# Antibody mutations at a charged, partly hydrophobic face of a DUF4176 protein

The site on this DUF4176 domain-containing protein from Eubacteriales posed a mixed chemical problem. Lysines and an arginine lay near a hydrophobic patch bordered by acidic residues, so an antibody Fv had to accommodate both kinds of charge as well as nonpolar surface. All structures and outcomes here were computed, and experiments might show different effects on binding.

Target sequence: MVKYLPIGTIVLLKNTKKRLMIYGRKETHLESKQVFDYIGCLFPEGYIDDDFVFFFNEDQIGKVTHMGLNDPEDEAFISEYLNTDNAAAFK

Starting Fv: VH: QVQLQQSGAELVRPGTSVKISCKASGYSFTGNFLGWVKQRPGHGLEWIGDIYPGDGETNYNEKFKGKATLTADTSSSTAYMQLSSLTSEDSAVYFCATEDYFKAYWGQGTTLTVSS VL: DIQMTQSSSSFSVSLGDRTTITCKASEDIDRDLAWFQQKPGNAPRLLISGGARRQTGVPSRFSGSGSGKDYTLSITSLQTEDVATYYCQQQNGMLYTFGGGTKLEIK

Computed backbone of the complex, before any changes:
Amino acid sequence: MVKYLPIGTIVLLKNTKKRLMIYGRKETHLESKQVFDYIGCLFPEGYIDDDFVFFFNEDQIGKVTHMGLNDPEDEAFISEYLNTDNAAAFK
Amino acid sequence: QVQLQQSGAELVRPGTSVKISCKASGYSFTGNFLGWVKQRPGHGLEWIGDIYPGDGETNYNEKFKGKATLTADTSSSTAYMQLSSLTSEDSAVYFCATEDYFKAYWGQGTTLTVSS
Amino acid sequence: DIQMTQSSSSFSVSLGDRTTITCKASEDIDRDLAWFQQKPGNAPRLLISGGARRQTGVPSRFSGSGSGKDYTLSITSLQTEDVATYYCQQQNGMLYTFGGGTKLEIK
Repeated sequence: MVKYLPIGTIVLLKNTKKRLMIYGRKETHLESKQVFDYIGCLFPEGYIDDDFVFFFNEDQIGKVTHMGLNDPEDEAFISEYLNTDNAAAFK
Repeated sequence: QVQLQQSGAELVRPGTSVKISCKASGYSFTGNFLGWVKQRPGHGLEWIGDIYPGDGETNYNEKFKGKATLTADTSSSTAYMQLSSLTSEDSAVYFCATEDYFKAYWGQGTTLTVSS
Repeated sequence: DIQMTQSSSSFSVSLGDRTTITCKASEDIDRDLAWFQQKPGNAPRLLISGGARRQTGVPSRFSGSGSGKDYTLSITSLQTEDVATYYCQQQNGMLYTFGGGTKLEIK
């Protein structure tokens, strides 16, 4: 079971030095139909355009350089929507 | 603004060691890799290796293993490269650099002259 | 260890002409390629990132293209300030590597 990191978490992926900020979780890549654990953008630039949007999974994360906000609301969201088969609320 | 300030030129004898510094400001020193580059006349740019100051992870080009040792002092936001067993082949300009996807920041360079 | 080959070490170009500089990687680098400009006595200057993304302040006559293993830097309408050495750098993985450089001269 994936323990989802909070929105705003900054990571470095394995085997690369690209710095990414997580801004989405459990996201479907529309072209491939694949569900990814995370969608990220470059830090600190943020969203630039679709060429700089990165889909990745938990096992690709090498380092966490900053942990985003994880409060009781986020924990409830993770429990009810992300760690379940019921992902329809985000489509 | 990002700034990488390197220590001054060095004139040293063969067989000795030297330590070059790179003081960083204007970005998260512990949250980014910092690399080192060698440039000899006629040989272009060579990536020596890099360090992640947040946890001390280092990556070295195979050519420079045993020659270069990279360290960082997080309290002073300063990276160091020590070069050992110096020969005339080590005479070069050395840069520190931190690179983002859209940005590259380089120090001013440190000239090392190894002369008998 | 990814090797980067620039096919020409130098060449001469007339002012106002178009020129291209090529760079070949030993394996697919997925457009993780940067182009640097270096003039004597200076640190390298980043021109292009991600194979094609021009940096702020870089004139539009510079453009990058390519994918996989094969990349090019194009300079249209060459100016005197474009005389420099150009390096490609792969950024795919934990160890970056440079091409050997291409020196651009005015004939």

HC and LC mark the binder's heavy and light chains, and residues without either label belong to the target. Numbering is sequential along each chain and follows no antibody scheme. Each trial was compared with the incumbent, the best design up to that point.

## The aromatic contacts

Trial 1 combined HC Phe102→Gly, LC Gly93→Pro and LC Tyr96→Asp. The phenylalanine, in CDR-H3, had rested against target Leu42, Glu45, Ile48 and Phe52. The glycine had grazed the Asn15–Lys17 loop, and the tyrosine had leaned on Lys17. The predicted effect was strongly negative. No reliable binding arrangement emerged, perhaps because aromatic packing was removed from separate parts of the site at once.

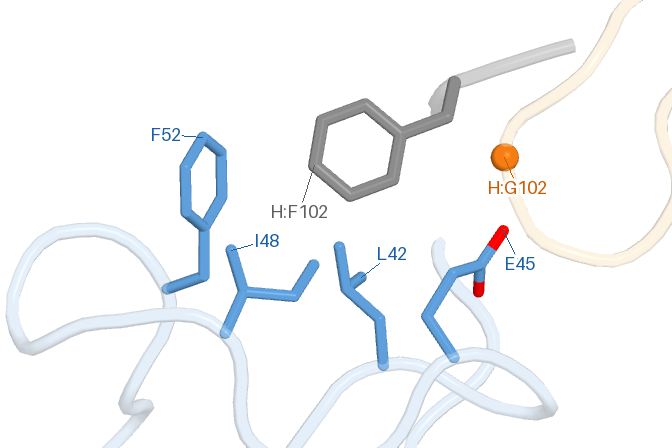
HC Phe102→Gly, overlaid on the incumbent's pose, with the old residue in gray, the new in orange, and target Leu42, Glu45, Ile48 and Phe52 in blue. Throughout, dashed lines are the polar contacts of just the one model drawn; the description keeps to bonds found in a majority of the models.

Trial 2 made HC Phe33→Leu, HC Tyr52→Phe and LC Asp32→Ala. The phenylalanine had touched target Lys17 and Lys63, the tyrosine had touched Leu12 and Lys63, and the aspartate had formed a salt bridge with Lys18. The variant came out far behind in the prediction. It could not be placed with confidence, leaving the costs of the lost ring, hydroxyl and charge unresolved.

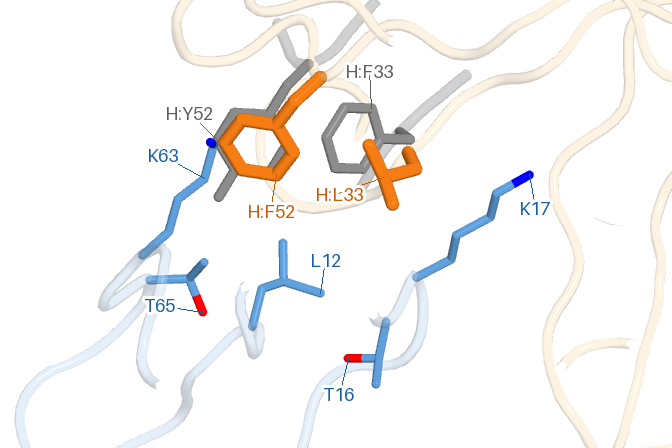
HC Tyr52→Phe and HC Phe33→Leu near target Leu12, Lys17 and Lys63.

## Around target Arg19

Trial 3 paired HC Asp55→Asn with HC Asp100→Glu. These aspartates had formed salt bridges with target Lys63 and Arg19, respectively, and the latter also sat near the like-charged Glu45. The pair was predicted to impair binding. HC Glu100 kept the Arg19 bridge while HC Asn55 scarcely reached Lys63, suggesting that the lost CDR-H2 charge was responsible.

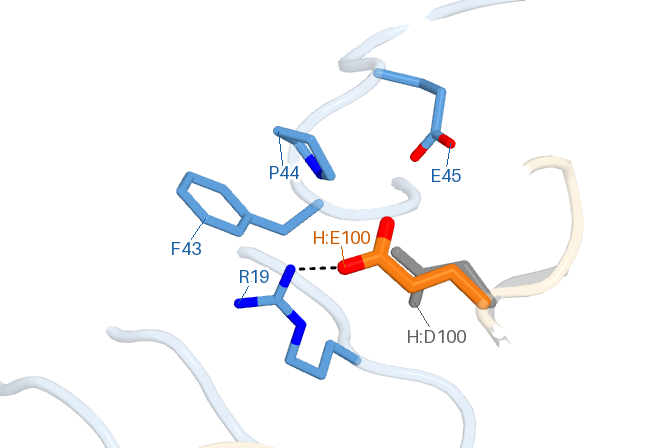
HC Asp100→Glu beside target Arg19 and Glu45.

Trial 4 tried HC Asp100→Gly, at the same position near Arg19 and Glu45, with LC Gln55→Leu, where the glutamine had no lasting target contact. The predicted effect was positive, and both mutations entered the incumbent. Neither new residue held onto the target, but HC Glu99 gained a salt bridge with Lys17. That pairing and relief of the repulsion from Glu45 may have outweighed losing the Arg19 bridge.

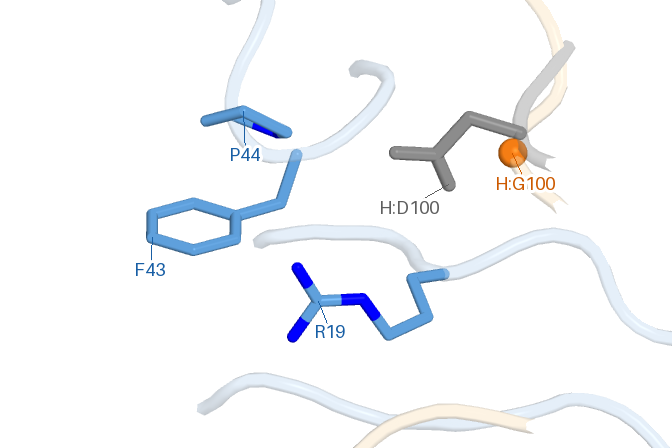
HC Asp100→Gly beside target Arg19, Phe43 and Pro44.

## Heavy-chain loops over the lysines and the hydrophobic patch

Trial 5 introduced HC Phe33→Tyr and HC Tyr52→Gly. The former ring now lay against target Lys17, and the latter against Leu12 and Lys63. The mutations were predicted to diminish binding sharply, and no dependable pose was found. Deleting a whole ring seemed a likelier cause than adding a hydroxyl.

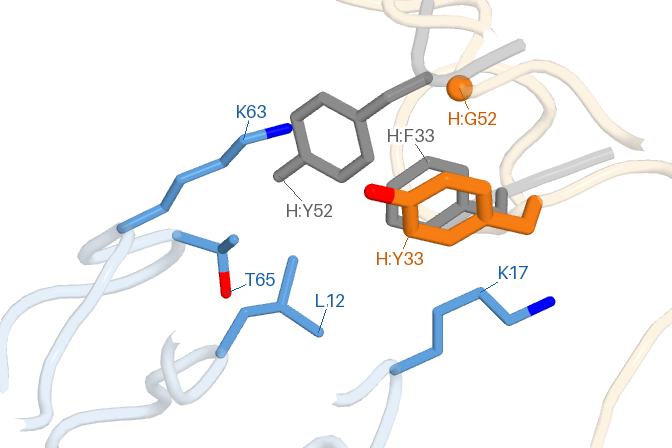
HC Phe33→Tyr and HC Tyr52→Gly near target Leu12, Lys17 and Lys63.

Trial 6 combined HC Tyr52→Leu, HC Tyr101→Phe and HC Phe102→Arg. HC Tyr52 had covered target Leu12 and Lys63, HC Tyr101 had met Lys18, Leu42 and Phe52, and HC Phe102 had spanned the hydrophobic patch. This design came out behind in the prediction. The leucine preserved its position's contacts and the arginine paired with Glu45, but HC Phe101 disengaged and HC Glu99 lost its Lys17 bridge. The new ion pair apparently could not repay those losses and the uncovered patch.

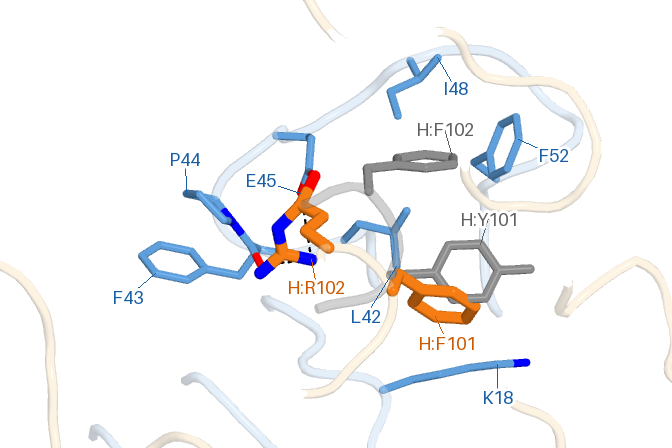
HC Phe102→Arg and HC Tyr101→Phe with target Lys18, Leu42, Glu45 and Phe52.

In trial 7, HC Tyr52→Arg replaced the ring on target Leu12 and Lys63, while HC Glu99→Arg and LC Tyr96→His replaced a salt bridge and a packing contact at Lys17. The predicted effect was severely negative, with no trustworthy pose. Repulsion between the arginines and the target's lysines was a plausible cause.

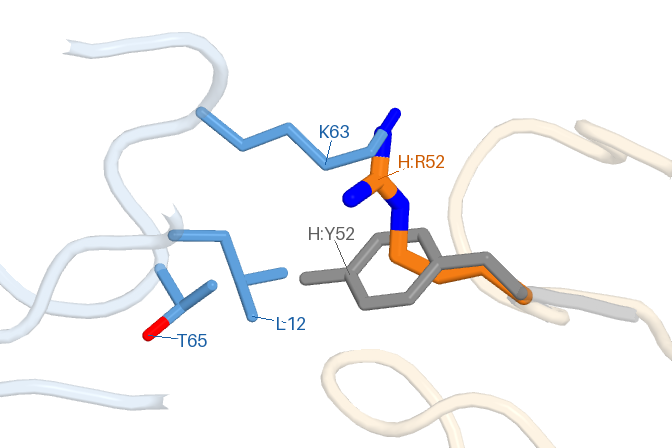
HC Tyr52→Arg, overlaid on the incumbent's pose, near target Leu12, Lys63 and Thr65.

Trial 8 made HC Phe102→Thr, LC Gly93→Glu and LC Tyr96→Trp, whose original residues had respectively covered the hydrophobic patch, brushed the Asn15–Lys17 loop and pressed on Lys17. Predicted binding was essentially unchanged, and the incumbent stayed. The threonine touched only Glu45 and the glutamate remained peripheral, while the tryptophan and HC Glu99 both packed against Lys17. Better enclosure of that lysine may have offset the lost phenylalanine.

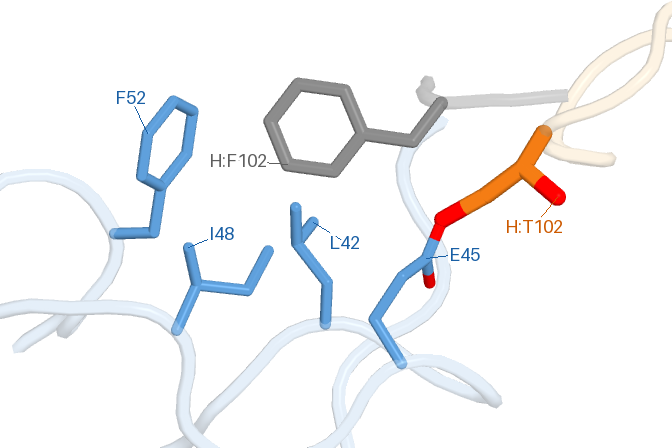
HC Phe102→Thr with target Leu42, Glu45, Ile48 and Phe52.

Trial 9 brought in HC Asn32→Lys, HC Phe33→Arg and HC Tyr52→Arg. The asparagine had hydrogen-bonded to target Arg19, and the rings had lain against Lys17, Leu12 and Lys63. The set was predicted to impair binding greatly. No convincing complex formed, again consistent with positive charges facing an already basic surface.

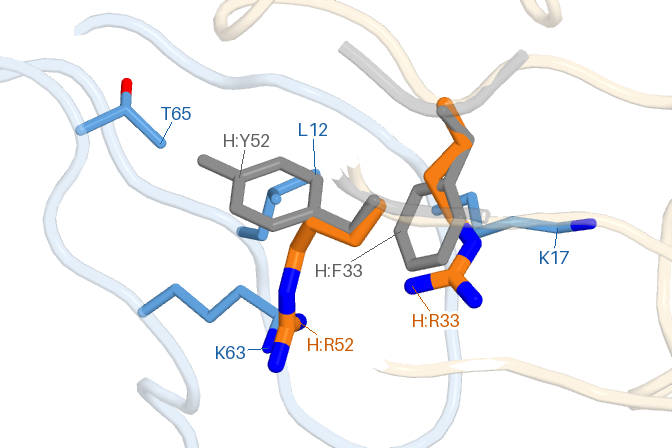
HC Phe33→Arg and HC Tyr52→Arg, overlaid on the incumbent's pose, near target Leu12, Lys17 and Lys63.

## Target Phe52 and its acidic rim

Trial 10 combined HC Phe33→Tyr, LC Gly50→Val and LC Gly93→Thr. The phenylalanine had rested on target Lys17, LC Gly50 had no stable contact, and LC Gly93 had skimmed the Asn15–Lys17 loop. Together they were predicted to boost binding, and all were carried forward. The tyrosine stayed on Lys17 and the threonine made no lasting contact. LC Val50 reached Phe52, as did LC Arg53, which also gained a salt bridge with Asp51. Fuller coverage by CDR-L2 probably helped, despite a lost hydrogen bond between HC Asn32 and Arg19, although no mutation was tested alone.

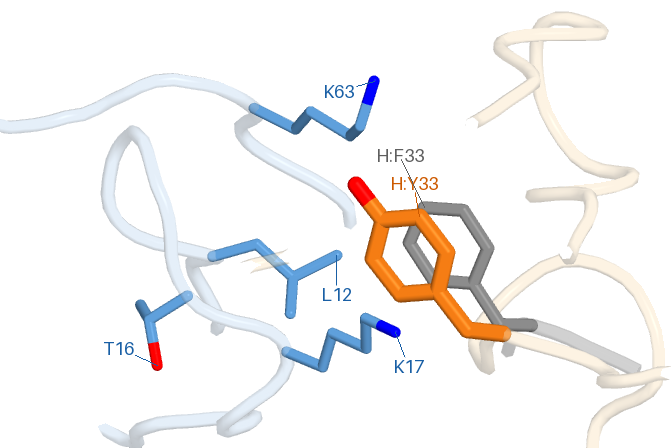
HC Phe33→Tyr with target Leu12, Thr16, Lys17 and Lys63.

Trial 11 made HC Ser28→Asp, HC Gly31→Asn and LC Arg53→Phe. The serine had grazed target Arg19, and the glycine Leu12 and Arg19, whereas the arginine had bridged to Asp49 and Asp51 and lain on Phe52. In the prediction, the variant came out behind. HC Asp28 found no partner, HC Asn31 met Thr65, and LC Phe53 met Ile48. These contacts seemingly failed to replace the salt bridges to the acidic rim, and HC Tyr101 also left Phe52.

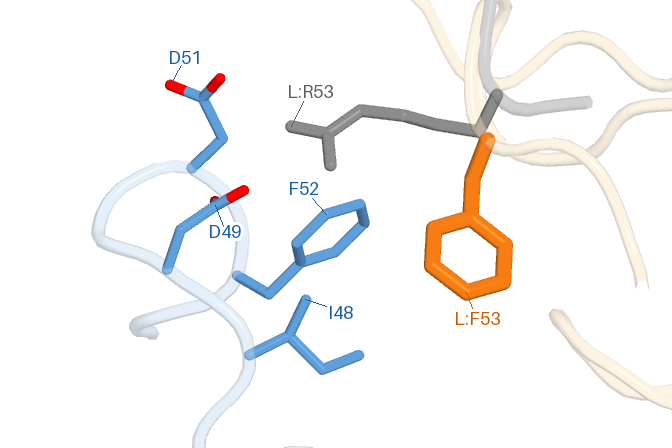
LC Arg53→Phe beside target Ile48, Asp49, Asp51 and Phe52.

Trial 12 joined HC Gly31→Asn, at that peripheral glycine, to HC Phe102→Leu and LC Asp32→Phe. In this incumbent the phenylalanine touched target Leu42 and Phe52, and the aspartate had no steady partner. The predicted effect was about neutral, so nothing was retained. In a shifted pose, HC Asn31 touched Thr65, HC Leu102 touched Glu45, and LC Phe32 settled against Lys18, Leu42, Phe52 and Phe54. LC Arg31 also paired with Asp49 and Asp51. The light chain appeared to recover what CDR-H3 had given up.

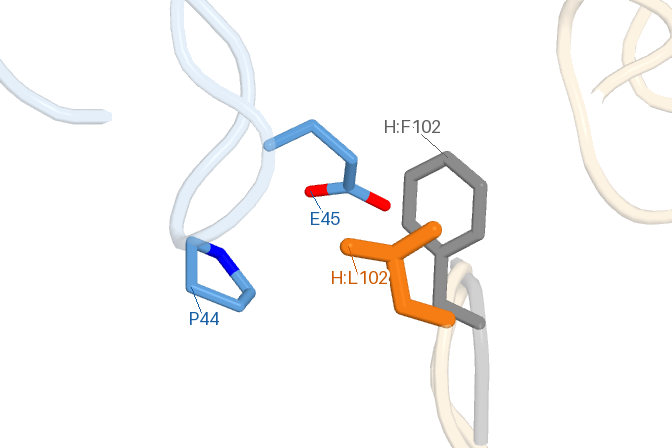
HC Phe102→Leu near target Pro44 and Glu45, with the incumbent overlaid on the new pose.

Trial 13 applied HC Tyr52→Glu, HC Tyr101→His and HC Phe102→Ser. The first ring had contacted target Leu12 and Lys63, and the others had shared Leu42 and Phe52. The mutations were predicted to diminish binding. The pose moved, and the glutamate paired with Lys63, but the histidine lost contact and the serine only brushed Pro44 and Glu45. LC Arg31 took over the rim bridges from LC Arg53, so lost aromatic packing was the likelier cost.

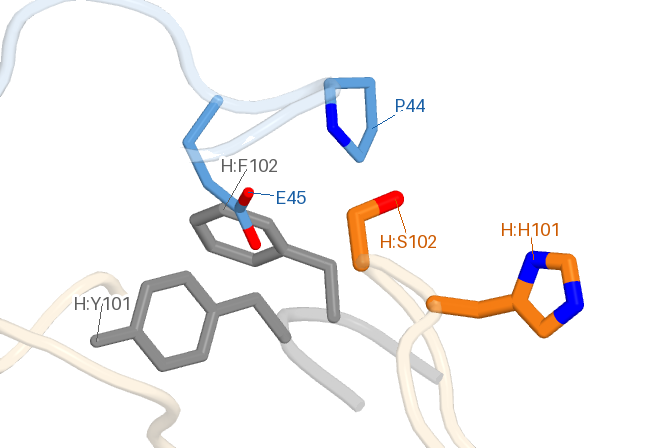
HC Tyr101→His and HC Phe102→Ser near target Pro44 and Glu45, with the incumbent overlaid on the new pose.

Trial 14 paired HC Phe102→Leu with HC Lys103→Pro, replacing the ring on target Leu42 and Phe52 and a lysine that had hardly reached Pro44 and Glu45. The predicted effect was negative. The pose shifted, again bringing LC Arg31 to the rim. The leucine touched Glu45, the proline made no stable contact, and HC Tyr101 left Phe52. Unlike in trial 12, no new ring covered the patch, which may explain the difference.

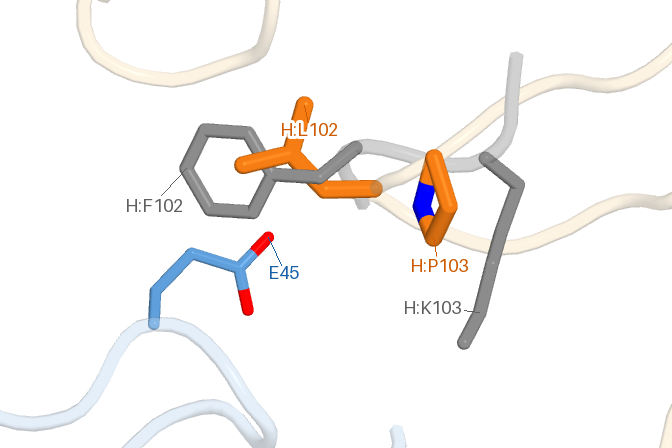
HC Phe102→Leu and HC Lys103→Pro near target Glu45, with the incumbent overlaid on the new pose.

Trial 15 combined HC Lys103→Pro, LC Asp32→Phe and LC Arg53→Phe. The lysine had grazed target Pro44 and Glu45, the aspartate had been unengaged, and the arginine had held Asp49, Asp51 and Phe52. The combination was predicted to improve binding and became the incumbent. In a shifted pose, LC Phe32 covered Leu42, Phe52 and Phe54, and LC Phe53 lay against Glu45 and Ile48. The proline stayed clear, HC Phe102 met Pro44, and LC Arg31 supplied the rim bridges.

Each mutation had appeared earlier in a variant that failed to advance, so context evidently mattered. The light-chain rings plausibly took over the hydrophobic patch from CDR-H3 while the rim aspartates kept a partner.

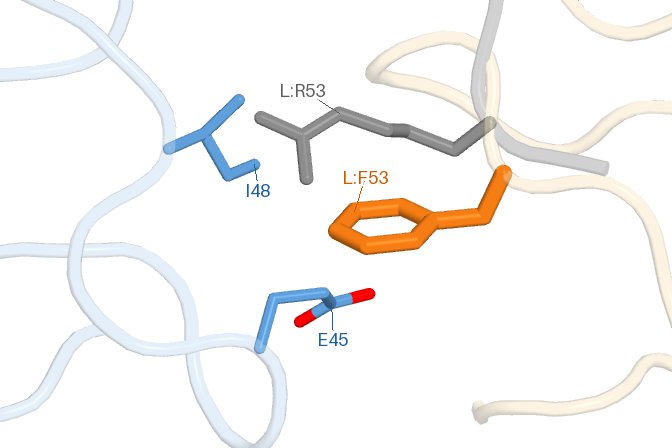
LC Arg53→Phe beside target Glu45 and Ile48, with the earlier binder overlaid on the new pose.

Trial 16 made LC Arg31→Met, LC Gly51→Ile and LC Met94→Gln. The arginine had paired with target Asp49 and Asp51 and touched Phe52, the glycine had skimmed Ile48 and Phe52, and the methionine had lain along Asn15, Thr16 and Lys17. The variant came out far behind in the prediction. LC Met31 and LC Ile51 both touched Phe52, but the rim bridges vanished and LC Phe32 left Leu42 and Phe52. LC Gln94 kept a backbone hydrogen bond to Lys17 but packed only against Asn15. Lost charge pairing, crowding at Phe52 and thinner loop contact could all have contributed.

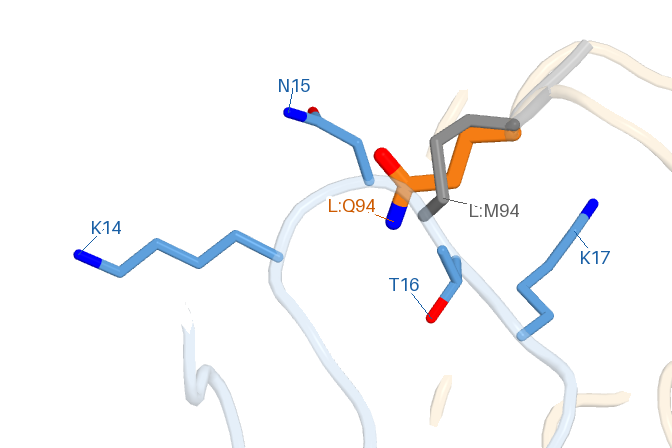
LC Met94→Gln with target Lys14, Asn15, Thr16 and Lys17.

## The whole interface

The design from trial 15 was the best overall, with a confidently modelled interface and predicted binding far ahead of the start. It carried HC Phe33→Tyr, HC Asp100→Gly, HC Lys103→Pro, LC Asp32→Phe, LC Gly50→Val, LC Arg53→Phe, LC Gln55→Leu and LC Gly93→Thr.

Final Fv: VH: QVQLQQSGAELVRPGTSVKISCKASGYSFTGNYLGWVKQRPGHGLEWIGDIYPGDGETNYNEKFKGKATLTADTSSSTAYMQLSSLTSEDSAVYFCATEGYFPAYWGQGTTLTVSS VL: DIQMTQSSSSFSVSLGDRTTITCKASEDIDRFLAWFQQKPGNAPRLLISVGAFRLTGVPSRFSGSGSGKDYTLSITSLQTEDVATYYCQQQNTMLYTFGGGTKLEIK

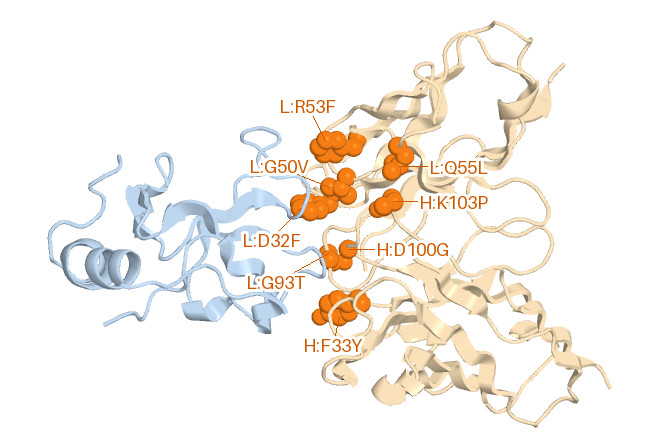
The final complex, with the target in pale blue, the binder in pale orange, and side chains that differ from the start as orange spheres.

At target Lys17 and Lys63, the predictions favored carboxylates to pair with the charges and bulky side chains to pack alongside them. HC Asp50 and HC Glu99 paired with Lys17, and HC Asp55 and HC Glu57 with Lys63, while HC Tyr33, HC Tyr52, LC Met94 and LC Tyr96 provided the packing. Around Leu42, Pro44, Ile48, Phe52 and Phe54, they favored nonpolar, largely aromatic cover from LC Phe32, LC Val50, LC Phe53 and HC Phe102, with an arginine, here LC Arg31, serving Asp49 and Asp51.

The predictions disfavored combinations that put positive charge opposite the lysines, removed rings without replacing their packing, or left the rim aspartates unpaired. The salt bridge to Arg19, made by an aspartate close to Glu45, appeared dispensable.